Designing a minibinder against ferrous iron transport protein A

The target is ferrous iron transport protein A from an unclassified cyanobacterium, possibly a single domain of it: MVSVALPPEQQDIDRPLSHCKPGDRVTITRLSSPYVASMATRLGLVEGCTVTCQAVVPSGPVVVRRGGMELAIGRAYAAEIMVKKTHSAMEALV

The starting design is an 82-residue minibinder: SEEDKEVVLRHLPDNPIEDLVIERLKEKGYRRLMSRAIRKGKTQEFWEALYKLVEKYRKEIKDEEEAVEKALKEHEEVIKKL

The site centres on the target's strand from Met69 to Ile73, which pairs through backbone hydrogen bonds with the binder's first strand, including Val8, Arg10 and Leu12. On one side lie the target's helical residues Met39, Leu43 and Tyr77. On the other, its stretch from Gln54 to Val63 meets the binder's third helix, notably Gln44, Trp47 and Tyr51.

All structures and outcomes here are computational predictions, and none has been measured. Each variant is made from the best design so far, the incumbent, and compared with it. Substitutions always refer to the binder.

1. V7G/E18I comes out far behind in the prediction. In the incumbent, Val7 rests against the target's Met69 and Glu70, and Glu18 against its Pro61. The variant has no reliable placement on the target. Glycine may loosen the approach to the binder's strand, but the two substitutions cannot be judged separately.

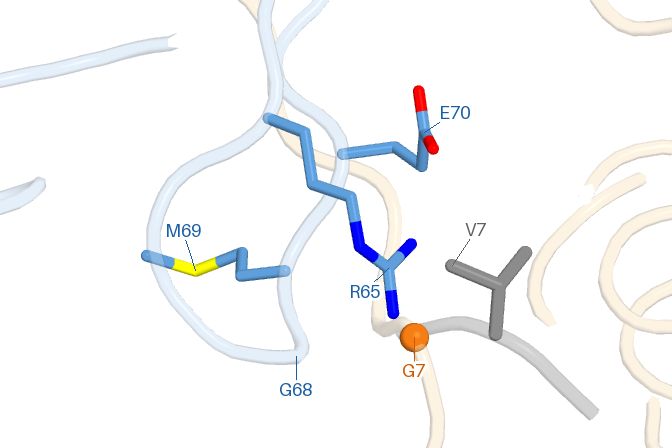
V7G near the target's Met69 and Glu70, with the old side chain in gray, the new in orange and target residues in blue. These views use one predicted model apiece and draw its polar contacts as dashes; some don't hold up in repeat predictions, and the text doesn't count them.

2. With H11Y, the design falls behind. Tyrosine meets the target's Ala72 just as histidine does, while the binder's Glu18 slips off the target's Pro61. The larger ring adds no partner, though the contacts do not clearly explain the setback.

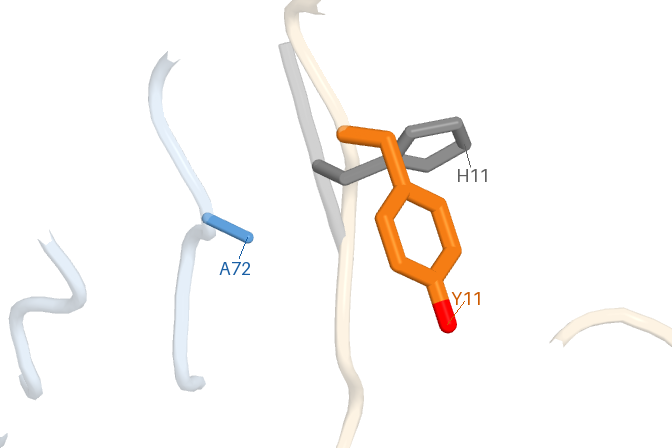
H11Y beside the target's Ala72.

3. V7H finishes level with the incumbent. Histidine only grazes the target's Gly68 and Glu70, giving up valine's packing, and the binder's Trp47 loses the target's Ala72. Close packing by this loop residue therefore seems dispensable.

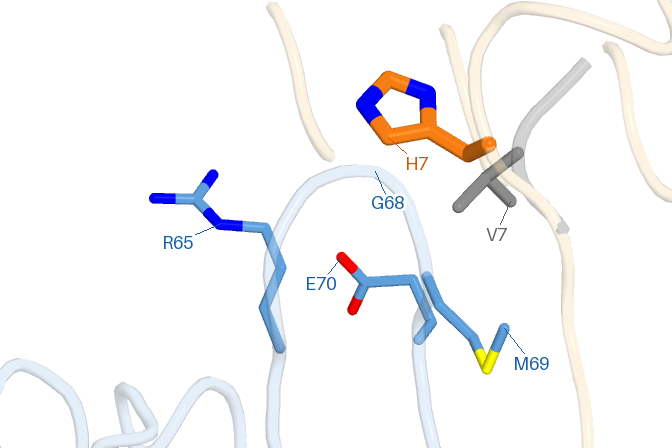
V7H with the target's Arg65, Gly68, Met69 and Glu70.

4. The prediction puts R10M/Q44G behind. Met10 keeps the strand pairing and the target's Leu43 and Leu71, but loses its Met69. Gly44 has no side chain to replace glutamine's hydrogen bond to the target's Val56 backbone, and hardly reaches its Ala55. The binder's Glu18, Thr43 and Tyr51 also shed contacts. The third helix may sit less snugly, but either substitution could be responsible.

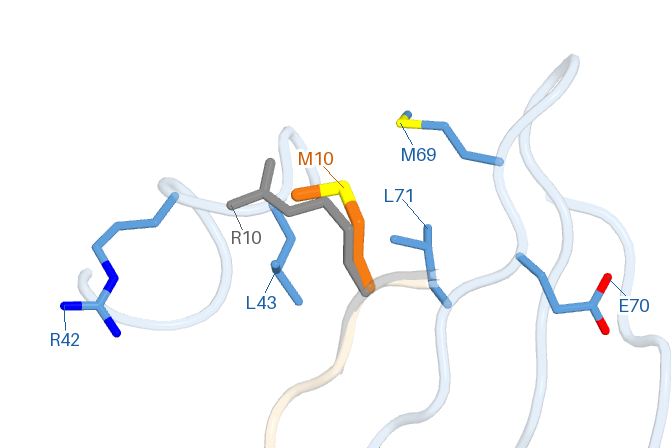
R10M among the target's Arg42, Leu43, Met69 and Leu71.

5. R10P also comes out behind. Proline lacks an amide hydrogen, and the backbone bond to the target's Glu70 disappears along with the packing on its Leu71; the bond to its Ala72 survives. Beyond these losses, proline's rigid ring may be awkward within a paired strand.

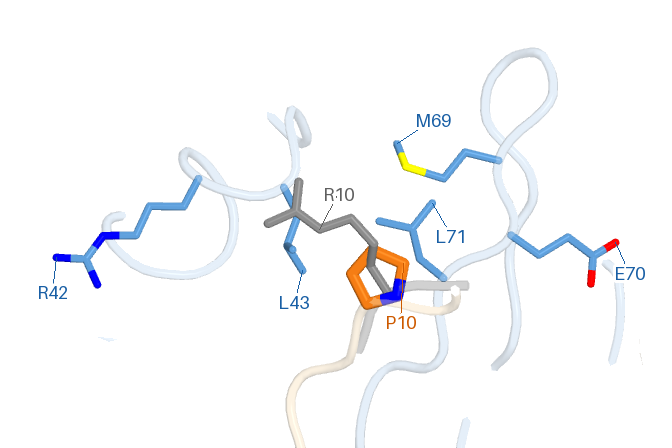
R10P with the target's Leu43, Met69, Glu70 and Leu71.

6. R10K makes no real difference to the prediction. Lysine, likewise long and positively charged, preserves the packing on the target's Leu43, Met69 and Leu71 and the backbone bonds to its Glu70 and Ala72. Arginine's particular head group appears unnecessary.

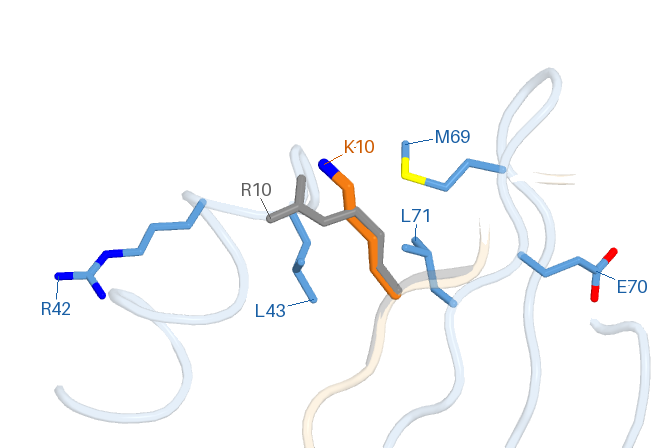
R10K against the target's Leu43, Met69 and Leu71.

7. L9R lands far behind. Leu9 lies against the target's Glu70, so arginine might seem a natural partner, yet no dependable bound arrangement emerges. Leucine may support the binder's own fold or strand, although there are no new contacts to confirm this.

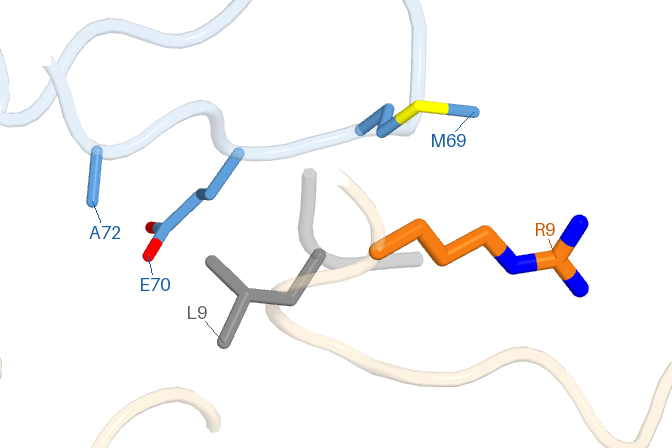
L9R near the target's Met69, Glu70 and Ala72.

8. V7R/Q44V comes out behind, with its position on the target uncertain. Arginine brings charge to the loop beside the target's Met69 and Glu70, while valine cannot make glutamine's side-chain hydrogen bond to the target's Val56. Which matters more is unresolved.

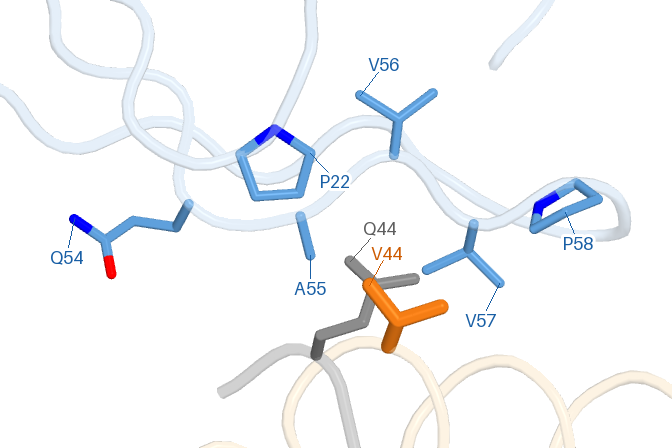
Q44V near the target's Gln54, Ala55 and Val56.

9. Y51V leaves the design behind the incumbent. Tyrosine spans the target's Val57, Gly60 and Pro61, whereas valine reaches only Val57. Valine is also a poor helix former, but neither observation establishes the cause.

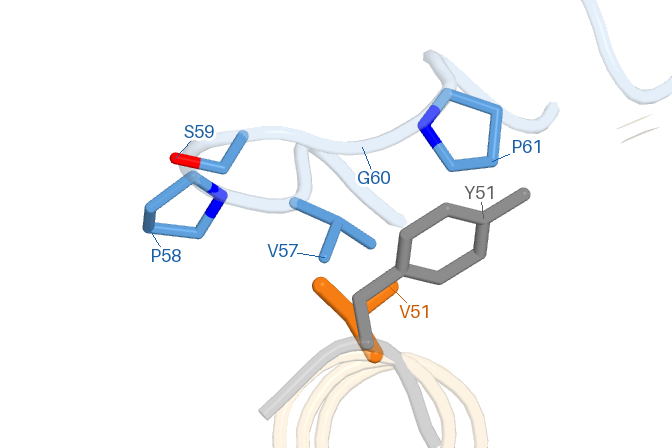
Y51V with the target's Val57, Gly60 and Pro61.

10. Y51T draws level in the prediction. Threonine too reaches only the target's Val57, which gains the binder's Glu48 and loses its Trp47; the binder's Glu18 also leaves the target's Pro61. Since threonine resembles valine in shape, lost reach alone cannot explain the previous result. A polar group may suit this spot, near the target's Ser59, better than a small hydrophobic one.

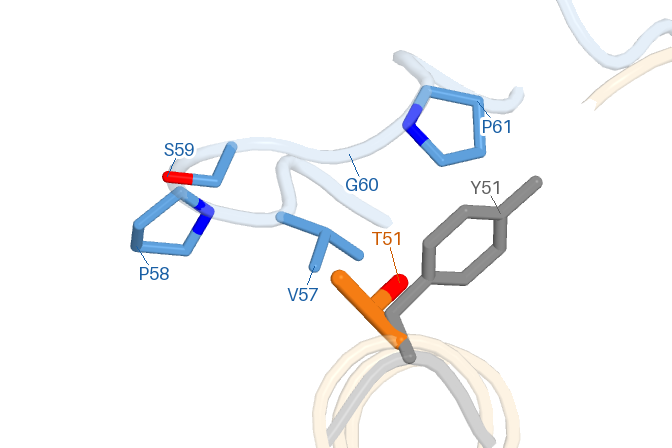
Y51T alongside the target's Val57 to Pro61.

11. For L12V, the outcome is a tie. Valine retains the packing on the target's Met39 and Tyr77 and the backbone bonds to its Ala72 and Gly74, and adds its Leu43. This hydrophobic patch apparently accepts either aliphatic side chain.

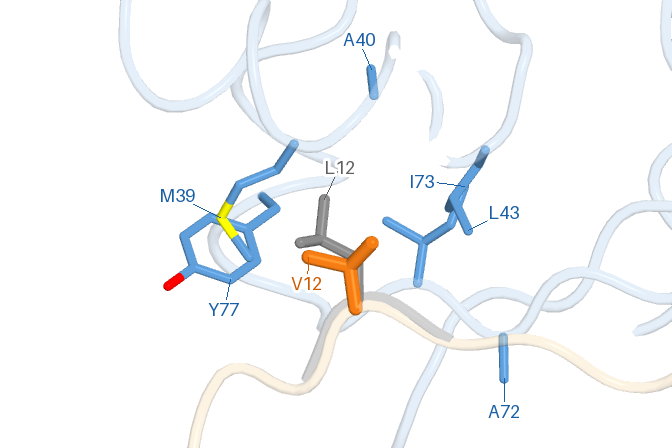
L12V among the target's Met39, Leu43 and Tyr77.

12. V8T/H11Y comes out behind. Thr8 keeps valine's contacts with the target's Met69 and Glu70 and adds a backbone bond to its Gly68. Tyr11 stays on the target's Ala72, and the binder's Leu12 picks up the target's Leu43. These gains do not explain the result. H11Y trails on its own, so threonine need not be at fault.

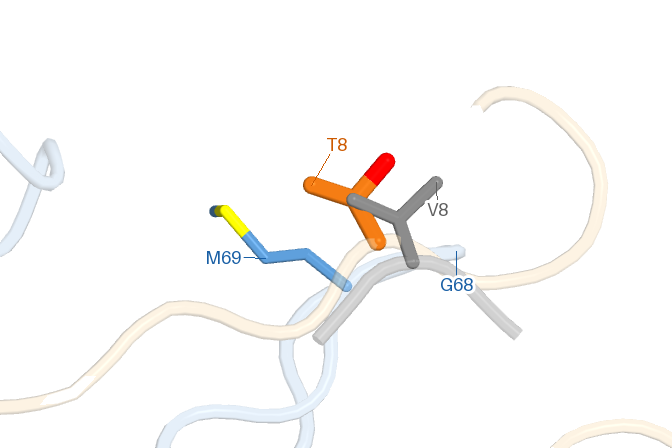
V8T beside the target's Gly68 and Met69.

13. R10L keeps pace with the incumbent. Of arginine's partners, leucine holds only the target's Leu43, and both backbone bonds at this position drop out. Elsewhere, the binder's Glu55 gains a hydrogen bond to the target's Ser59, which may compensate. Lost contacts alone are thus an incomplete explanation for proline's result here.

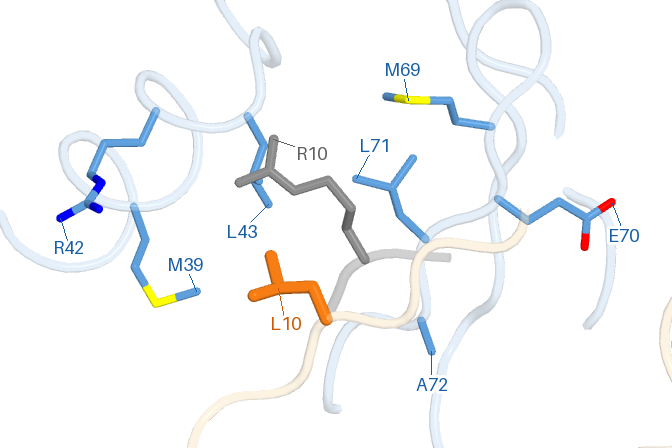
R10L with the target's Leu43 and Met69 to Ala72.

14. M34R comes out far ahead in the prediction and becomes the incumbent. Met34, in the binder's second helix, has no consistent contact with the target. Arginine forms a salt bridge to the target's Glu70, and the binder's Val7 gains the target's Arg65. The likely benefit is a charge partner for a glutamate otherwise flanked by the binder's hydrophobic Val7, Leu9 and Ile38.

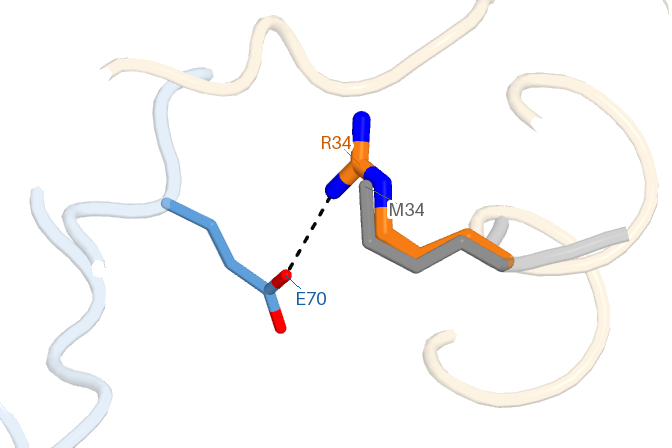
M34R and the target's Glu70.

15. V7I/Y51K moves ahead, and both substitutions are carried forward with M34R. Ile7 keeps valine's contacts with the target's Arg65, Met69 and Glu70. Lys51 retains the target's Val57 and Gly60 but trades its Pro61 for Ser59, hydrogen bonding to that residue's backbone. The binder's Glu48 also settles against the target's Pro58. The new bond fits a preference for polarity at position 51, but neither substitution is tested alone.

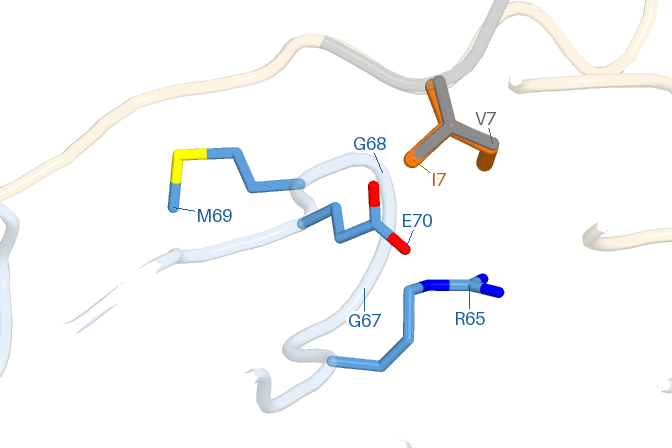
V7I beside the target's Arg65, Met69 and Glu70.

16. V8P/H11Y drops far behind the new incumbent, in which Val8 makes backbone bonds to the target's Gly68 and Glu70. Proline keeps only the latter, consistent with its missing amide hydrogen, and Tyr11 remains on the target's Ala72. The binder's Leu12 gains the target's Ile73, while Ile7 loses the target's Glu70 and Trp47 its Val57. The blame cannot be divided from this variant.

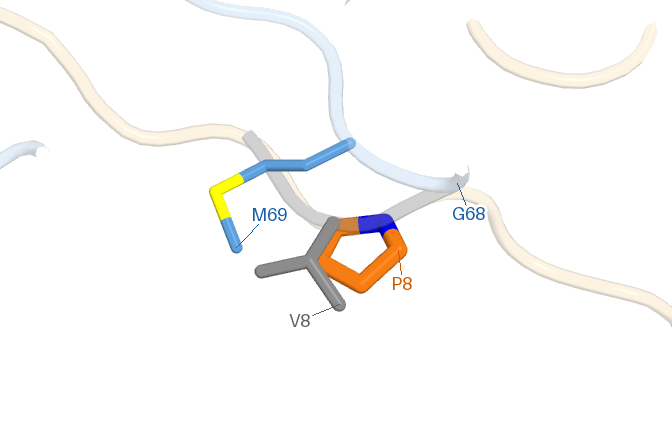
V8P next to the target's Gly68 and Met69.

17. H11Y alone, on this incumbent, comes out far behind. The contact with the target's Ala72 persists, but the binder's Ile7 loses the target's Arg65 and Glu70, and the binder's Asp14 loses its hydrogen bond to the target's Ala76 backbone. Losses at both ends suggest that the bulkier ring disturbs how the strand sits. Tyrosine could therefore account for the previous setback without proline.

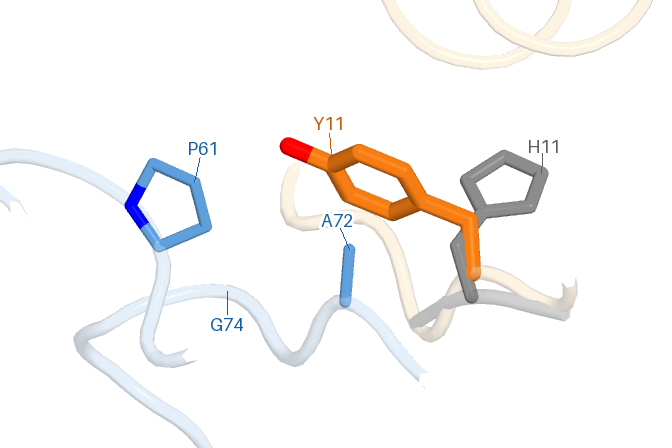
H11Y with the target's Pro61, Ala72 and Gly74.

The best design overall is variant 15, which carries V7I/M34R/Y51K. It comes out far ahead of the starting design, with a confidently predicted interface: SEEDKEIVLRHLPDNPIEDLVIERLKEKGYRRLRSRAIRKGKTQEFWEALKKLVEKYRKEIKDEEEAVEKALKEHEEVIKKL

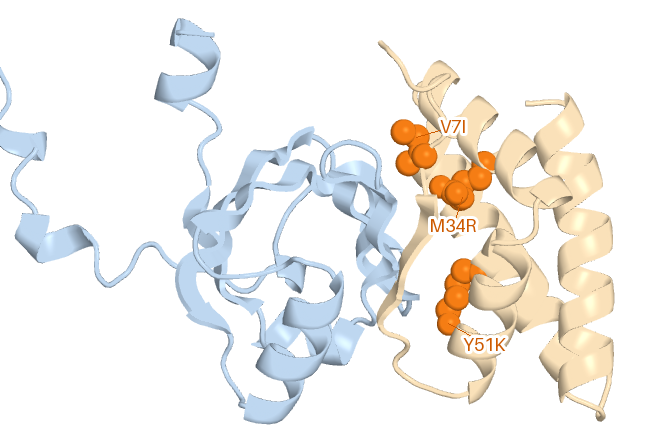
The final complex, with the target in pale blue, the binder in pale orange and the side chains that differ from the start as orange spheres.

For this target, the predictions favor a binder strand that pairs along the target's Gly68 to Gly74 through positions 8, 10 and 12, together with an arginine at position 34 reaching the target's Glu70. That arginine is the clearest single gain. The best design keeps leucine at 9 and histidine at 11. Position 10 accepts arginine, lysine or leucine against the target's Leu43, and position 12 accepts leucine or valine against its Met39 and Tyr77. Position 7 has some latitude, with isoleucine in the best design.

On the binder's third helix, the predictions lean toward a polar side chain at 51, such as lysine reaching the target's Ser59, and toward keeping Gln44, though the evidence for lysine and glutamine comes from paired substitutions. The binder's Trp47 covers the target's hydrophobic patch around Val57 and Val63, and its Asp14 bonds to the backbone of the target's Arg75 and Ala76, but neither is varied. The predictions argue against tyrosine at 11, arginine at 9, proline at 10 and valine at 51.